Mutating a minibinder against a Mycoplasmopsis cynos DUF4116 protein

A methionine sits in the middle of this site, on a target helix that also presents a leucine, an alanine and a glycine to the binder. The target is the DUF4116 domain-containing protein from Mycoplasmopsis cynos, possibly just one domain of it, and the binder is a helical minibinder of 93 residues. Every structure and binding outcome here is a computational prediction, not a measured result.

Target sequence: MALIAVKQNGLAFEFIDDKLKSNSDVAIEAFKQNGLALQFASESLRNSVLTARYAIVNNPKAIEFTTKKVKKDPEIMCILAKLGTHQKNDPDKILEECEVASNS

Starting binder: SNLLAEVKGMSEEEREDRIWIGKTAYKPILESIEDIKNDPENDNLFLYLGYMLLEVRDVLRVLIGDPEDEEMKEIEEQADDVEDMVEEVEARQ

Predicted starting complex, target first:
């Protein structure tokens, strides 16, 4: 039920059961639909590059809801730069390229 | 790059959206550079972030297209400082 709702409208994440607001599977689907849903996620998810990257690639403003750790992460900086330099970016390609680049 | 050609085919709404995205991306990258710029152990990360900042600046310059835009002037000044530092780090590599 929650997964279907957030796939249709990512901001529905605000209204799901509080215990699910730290569930990465539900959160990632919400972030893919609307990156601003990150504001309603638990601190642990907002502090996780593995989850926050989906929100930021969808909407770079989502960076405002992340922690200092995420804001300084080179993978996140790569995502922001890709968004800032490309027309009509493919989110999956950006995520893949920045994961590889940050491991170098 | 073909950015100049892309801008000519871009609606005003698309151009304004791209400017917004670029400005939103620019600020955190600059802040990360400011946090690490004085530590030589961070030279490789500094160059990485510096090159990213300069690429975003170049795109914003074309999209905004107005050298008298006050925010663009500030971005140019900040990016010029970063570019000077990038050159210094490259010289000691």
């Amino acid at each position: 039920m929650a997964l279907i709702a957030v796939k249709q409208n990512g901001l529905a994440f605000e209204f799901i059961d509080d215990k699910l607001k730290s569930n990465s599977d539900v959160a990632i689907e919400a972030f893919k639909q609307n990156g601003l849903a990150l504001q309603f996620a638990s601190e642990s998810l907002r502090n996780s590059v593995l989850t926050a990257r989906y929100a930021i690639v969808n909407n770079p403003k989502a960076i405002e809801f992340t922690t200092k750790k995420v804001k300084k992460d080179p993978e996140i900086m790569c995502i922001l730069a890709k968004l800032g330099t490309h027309q009509k970016n493919d989110p999956d390609k950006i995520l893949e390229e920045c994961e590889v680049a940050s491991n170098s | 790059s073909n950015l100049l050609a892309e801008v000519k085919g871009m609606s005003e709404e698309e151009r304004e959206d791209r400017i917004w995205i670029g400005k939103t991306a620019y600020k955190p990258i600059l802040e990360s550079i400011e946090d690490i710029k004085n530590d030589p152990e961070n030279d490789n990360l500094f160059l990485y972030l510096g090159y990213m900042l300069l690429e975003v600046r170049d795109v914003l310059r074309v999209l905004i297209g107005d050298p008298e835009d006050e925010e663009m002037k500030e971005i140019e000044e900040q990016a010029d400082d970063v570019e000077d530092m990038v050159e210094e780090v490259e010289a000691r590599q």

That methionine is target Met77, initially surrounded by binder Ile29 and Ser32 from helix 2 and Leu49 and Met52 from helix 3. Mutations always refer to the binder. Each design is built on the running best and compared with it, beginning with the starting binder.

1. A25Y+L49W enlarges Ala25 in helix 2, which rests on target Leu80, and Leu49 in helix 3, which meets target Met77. The pair is expected to hurt badly. The model finds no reliable placement for the binder, so there are no new contacts to read. Crowding by one or both rings is a plausible cause.

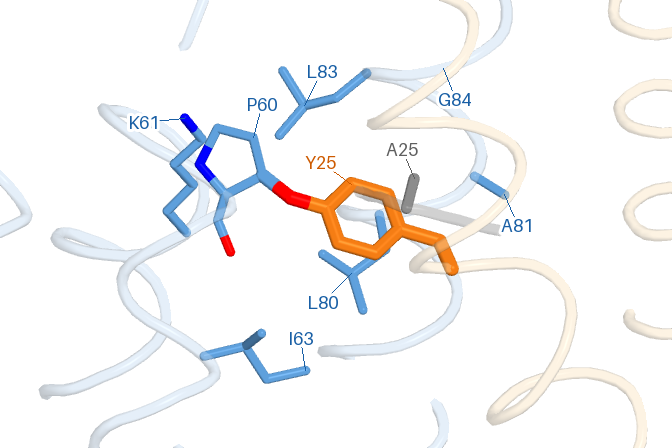
A25Y near target Leu80, Ala81 and Leu83, with the old side chain gray, the new one orange and target residues blue. Each close-up shows one of several predicted models, with close polar atoms joined by dashes; some don't hold up in repeat predictions, and the text doesn't count them.

2. T24V replaces a helix 2 threonine that lies against target Pro60 and Lys61. The modelled interface improves, and T24V is carried forward. Valine touches the same residues with a methyl in place of the hydroxyl, which probably suits the proline ring and the hydrocarbon part of the lysine better.

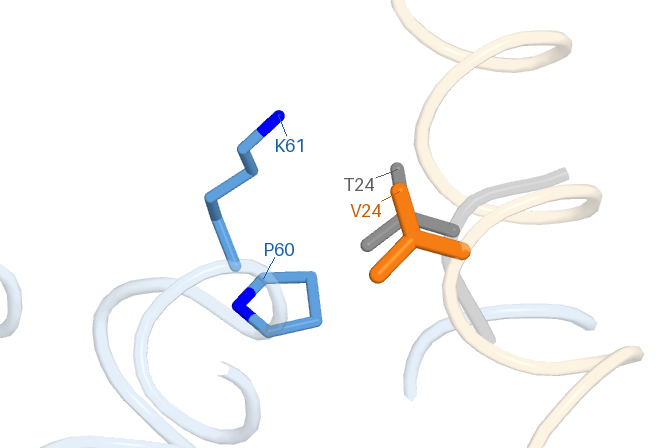
T24V beside target Pro60 and Lys61.

3. E6L+R18H changes Glu6 in helix 1, which touches target Gln87, and Arg18 in helix 2, which hydrogen bonds to the backbone of target His86. By the model, this design is less likely to bind. Leu6 still meets Gln87, and His18 bonds to the target backbone at Leu83 and His86. Farther along the helix, however, Val24 loses target Pro60, and Pro28 loses target Ile63 and Leu80. Those losses may outweigh the gains, though neither mutation can be singled out.

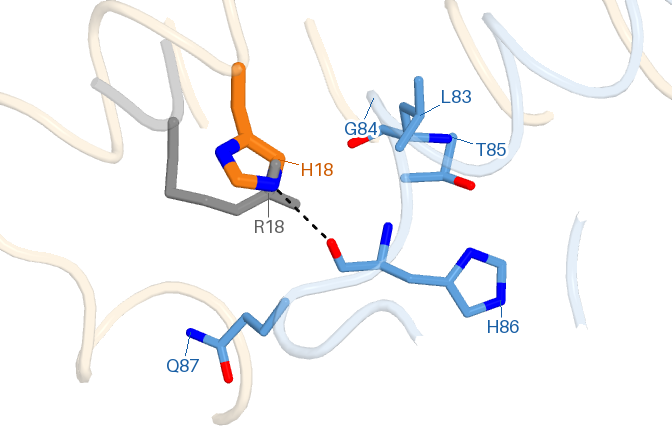
R18H with the target stretch from Leu83 to Gln87.

4. Y48F removes the hydroxyl from Tyr48 in helix 3, which only grazes target Pro74, Cys78, Ala101 and Ser102. The result is inferior by the score. Phe48 settles against the first three, while binder Arg18 loses its bond to target His86. A polar tip may be useful at this edge of the site.

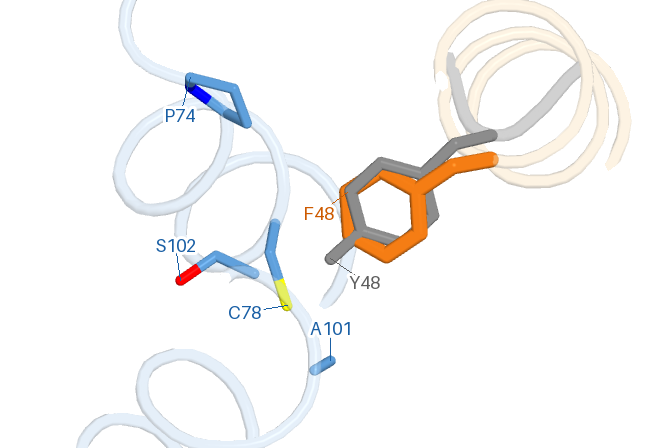
Y48F among target Pro74, Cys78, Ala101 and Ser102.

5. E6M+P28T alters Glu6, next to target Gln87, and Pro28 in helix 2, which covers target Ile63, Met77 and Leu80. The combination is expected to reduce affinity. Met6 keeps its neighbour, but Thr28 no longer reaches Ile63. A hydroxyl may be a poor match for this nonpolar patch, although E6M could also contribute.

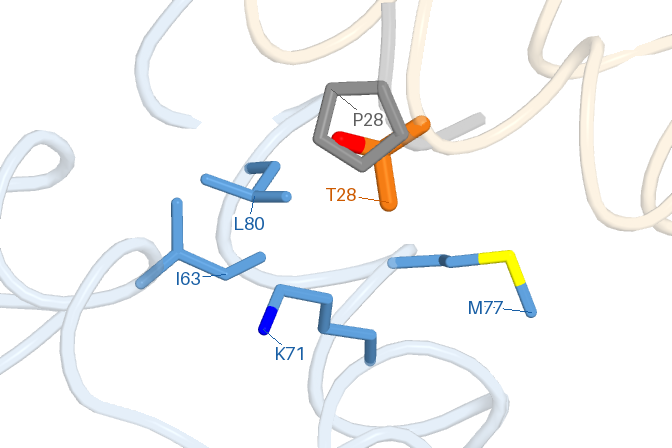
P28T facing target Ile63, Lys71, Met77 and Leu80.

6. A25F+V56W puts rings at Ala25, against target Leu80, and at Val56 in helix 3, against target Ala81. The modelled interface deteriorates sharply. Phe25 adds target Ile63 and Trp56 adds target Gly84, but the binder shifts and gives up contacts with target Pro60 and Gln87 and its bond to His86. It probably has to move to accommodate the extra bulk.

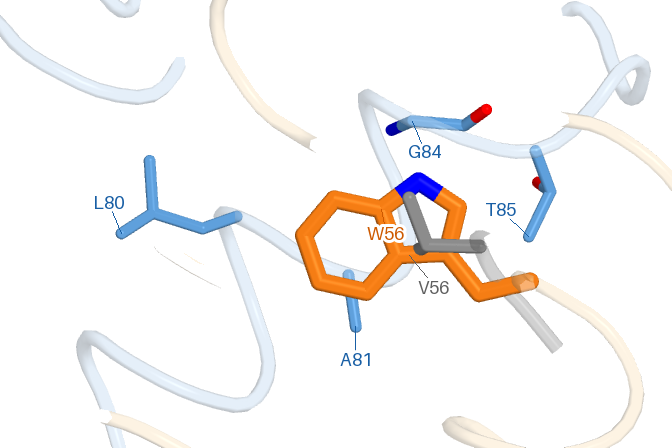
V56W opposite target Leu80, Ala81, Gly84 and Thr85.

7. P28F+V89A changes Pro28, on target Ile63, Met77 and Leu80, along with binder Val89 in helix 4, which has no lasting target contact. This design is superior by the score, and both mutations join the running best. Phe28 keeps the proline's partners and adds target Lys71, while Arg18 moves its backbone bonding to target Gly84 and Thr85. Ala89 stays out of the interface. Broader nonpolar coverage and removal of a proline from a helix are likely explanations, but P28F is not tested alone.

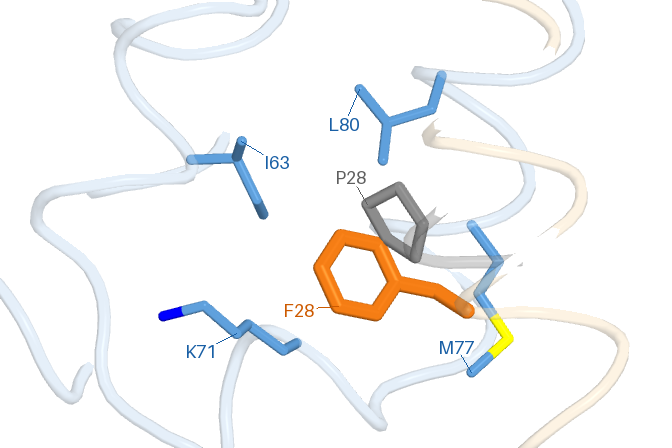
P28F with target Ile63, Lys71, Met77 and Leu80.

8. R18Q+E55Q neutralizes Arg18, bonded to the target backbone at Gly84 and Thr85, and Glu55 in helix 3, which brushes target Thr85 and His86. Predicted binding is about the same, so neither is kept. Gln18 hydrogen bonds to His86 and the backbone of target Leu83, and Gln55 remains marginal. One set of hydrogen bonds seems able to stand in for another.

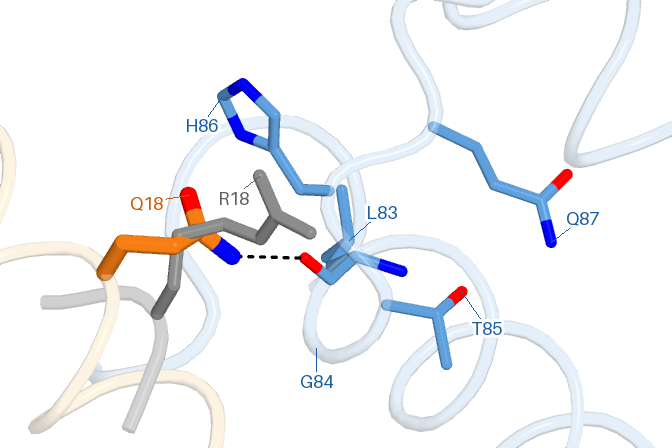
R18Q alongside target Leu83 through Gln87.

9. I21V+I75M shortens Ile21 in helix 2, which contacts target Pro60, Leu83 and Gly84, and replaces binder Ile75 in helix 4, which has no regular target partner. The pair is expected to enhance affinity and is carried forward. Val21 trades Gly84 for target Leu80, and binder Ala25 gains target Ala81. The smaller side chain may let helix 2 seat more snugly, though an indirect effect of Met75, still outside the interface, is possible.

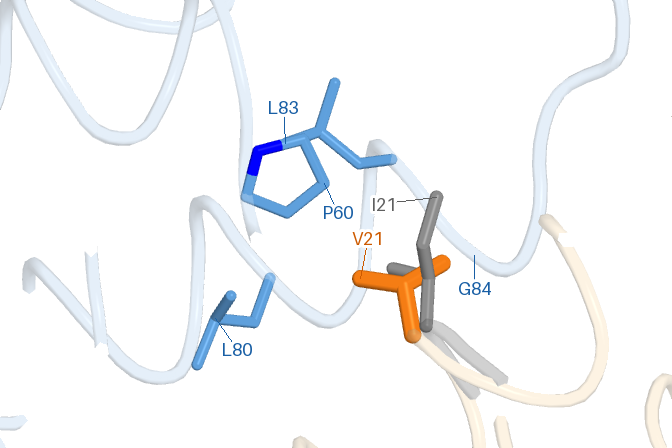
I21V amid target Pro60, Leu80, Leu83 and Gly84.

10. Y48K replaces Tyr48, now resting on target Ala101, with a flexible, charged side chain. The mutation is expected to hurt. Lys48 hydrogen bonds to the target backbone at Ala101 and Ser104, but binder Val21 and Ala25 lose target Leu80 and Ala81 respectively. Since phenylalanine also falls short, the position may prefer a ring and a polar tip together.

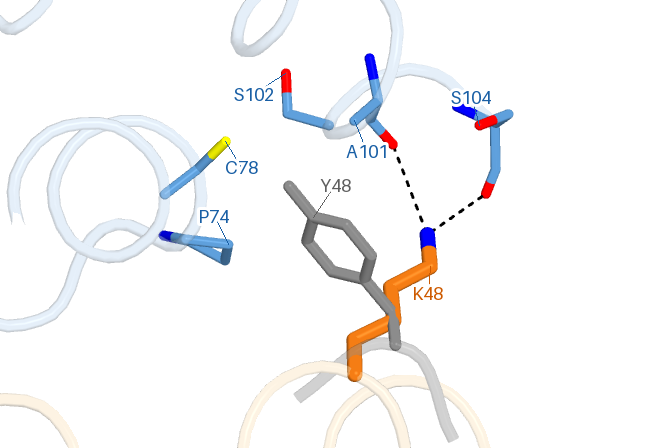
Y48K near target Cys78, Ala101, Ser102 and Ser104.

11. L4E+F28Y changes Leu4 in helix 1, outside the interface, and adds a hydroxyl to Phe28, which spans target Ile63, Lys71, Met77 and Leu80. By the score it is roughly a tie, and the running best stands. Glu4 finds no partner, and Tyr28 retains only Lys71 and Met77. The contacts do not explain why that loss costs so little.

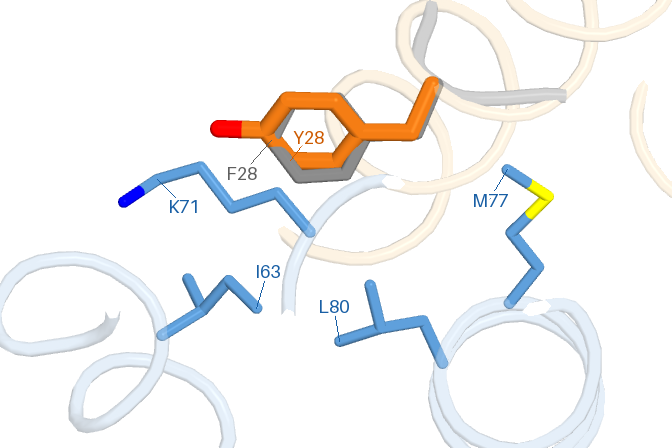
F28Y beside target Ile63, Lys71, Met77 and Leu80.

12. I29F+V56Q mutates Ile29, on target Met77, and Val56, on target Ala81. The model rates this design much less likely to bind and cannot place it with confidence. The ring may crowd the centre, the amide may be buried without a partner, or both.

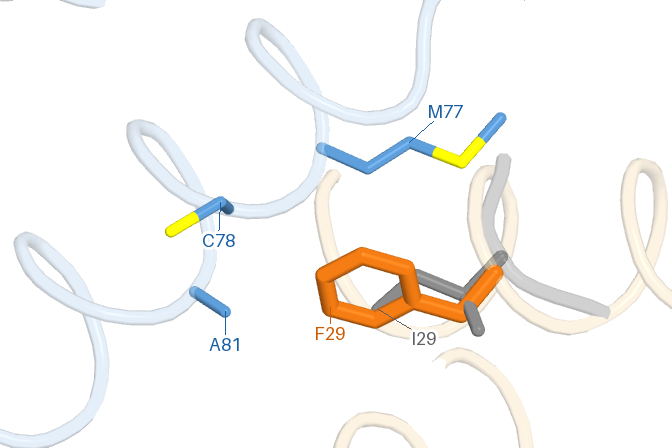
I29F laid onto the earlier design's pose, with target Met77, Cys78 and Ala81.

13. L49F enlarges Leu49, which now only skims target Pro74 and Met77. It is expected to reduce affinity greatly. Phe49 makes fuller contact with both, yet binder Arg18, Val21 and Ala25 lose target Gly84, Leu80 and Ala81 respectively. The ring may act as a wedge, which would also fit the tryptophan in design 1.

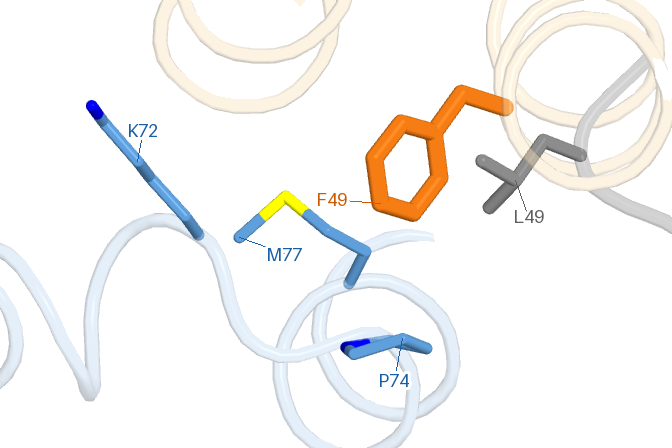
L49F next to target Lys72, Pro74 and Met77.

14. F28L+I29W takes the ring from Phe28, over target Ile63, Lys71, Met77 and Leu80, and puts a larger one at Ile29, on Met77. The design is far inferior by the score. No dependable complex emerges. Given design 12, bulk at position 29 is a suspect, but both designs carry a second mutation.

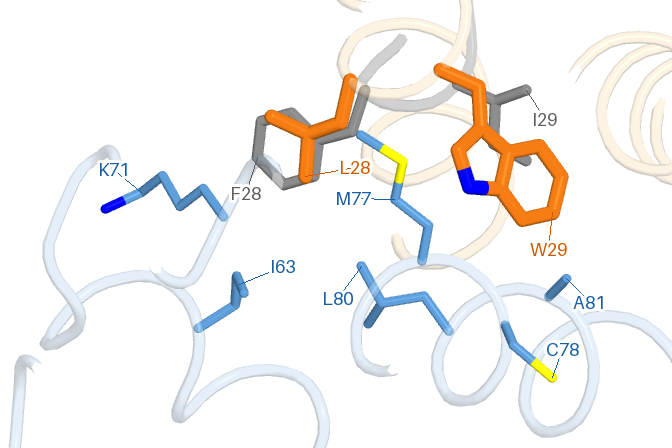
F28L+I29W with target Ile63, Lys71, Met77, Cys78, Leu80 and Ala81.

15. E6H+V56H introduces histidines at Glu6, by target Gln87, and Val56, by target Ala81. Binding becomes far less likely, by the model, and the binder's position is uncertain. Every design with a larger residue at 56 fares very poorly, which suggests a tight nonpolar space, although none isolates that change.

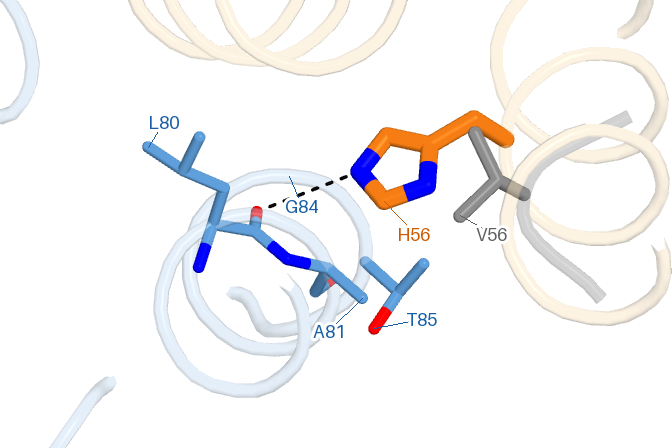
V56H across from target Leu80, Ala81, Gly84 and Thr85.

16. L49G removes the Leu49 side chain, which lightly touches target Pro74 and Met77. The modelled interface deteriorates. Gly49 scarcely reaches Met77, and the same helix 2 contacts disappear as with L49F. Glycine probably leaves a gap and weakens the helix, so leucine appears to be a well-sized spacer.

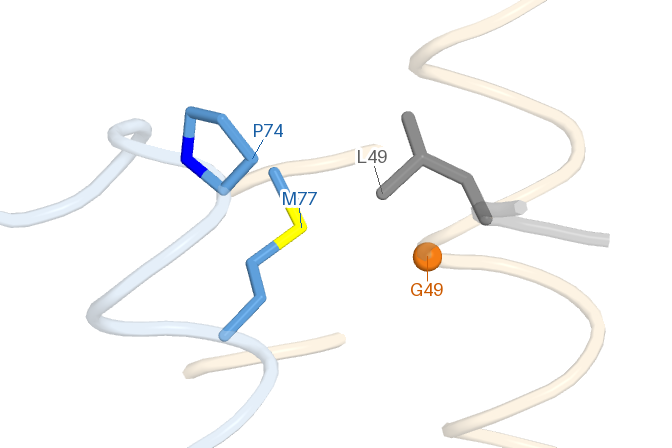
L49G by target Pro74 and Met77.

17. A25L+L63V enlarges Ala25, against target Leu80 and Ala81, and shortens binder Leu63 in helix 3, which just reaches target Gly84. A large loss of affinity is expected, and the model settles on no trustworthy arrangement. As in designs 1 and 6, lack of room at position 25 is a likely cause, with the same caveat of an accompanying mutation.

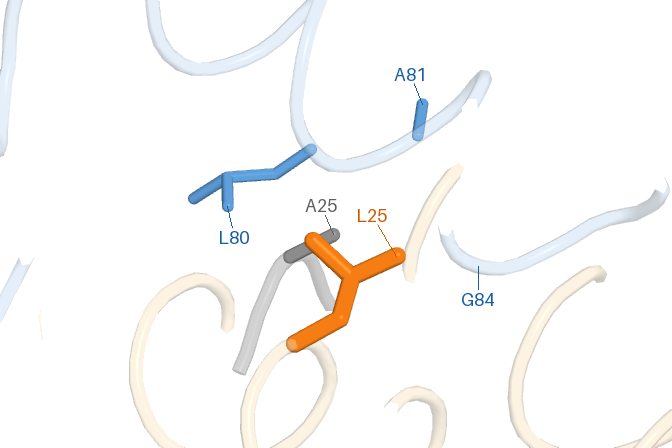
A25L facing target Leu80, Ala81 and Gly84.

18. W20Q+F28W changes Trp20 in helix 2, lying on target Pro60 and Lys61, and Phe28, on target Ile63, Lys71, Met77 and Leu80. The pair is expected to make little difference and is not kept. Gln20 drops out of the interface, while Trp28 keeps all of the phenylalanine's partners. Both mutations may be tolerated, or a gain at one may offset a loss at the other.

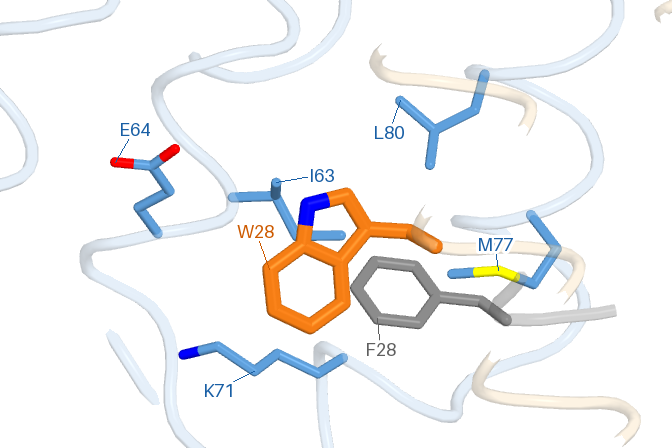
F28W among target Ile63, Glu64, Lys71, Met77 and Leu80.

The best overall is design 9, which carries I21V+T24V+P28F+I75M+V89A. It is far superior to the starting binder by the score, and its interface is predicted with confidence.

Final binder: SNLLAEVKGMSEEEREDRIWVGKVAYKFILESIEDIKNDPENDNLFLYLGYMLLEVRDVLRVLIGDPEDEEMKEMEEQADDVEDMVEEAEARQ

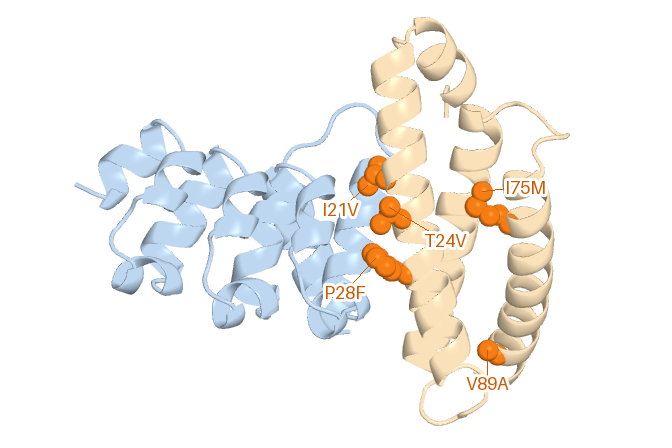
The whole final complex, with the target pale blue, the binder pale orange and side chains that differ from the start as orange spheres.

The predictions favor a closely fitted nonpolar face on binder helices 2 and 3, wrapped around target Met77, Leu80 and Ala81. An aromatic ring suits binder position 28, where phenylalanine reaches target Ile63 and Lys71 and designs with tyrosine or tryptophan do about as well. Valine is preferred to threonine at 24, and the best design also has valine at 21. Around these, the model favors alanine at 25, compact aliphatic side chains at 29 and 56, leucine at 49 and tyrosine at 48.

At the rim, binder position 18 supplies hydrogen bonds to the target backbone, apparently with either arginine or glutamine. Binder Met52 in the centre and the salt bridge from binder Asp35 to target Lys72 are present at both start and finish, but their importance is untested. The predictions argue against extra bulk at 25, 29, 49 and 56, and against glycine at 49, with only position 49 supported by single mutations. A new local contact is of little use in these models when the rest of the binder has to move to make room for it.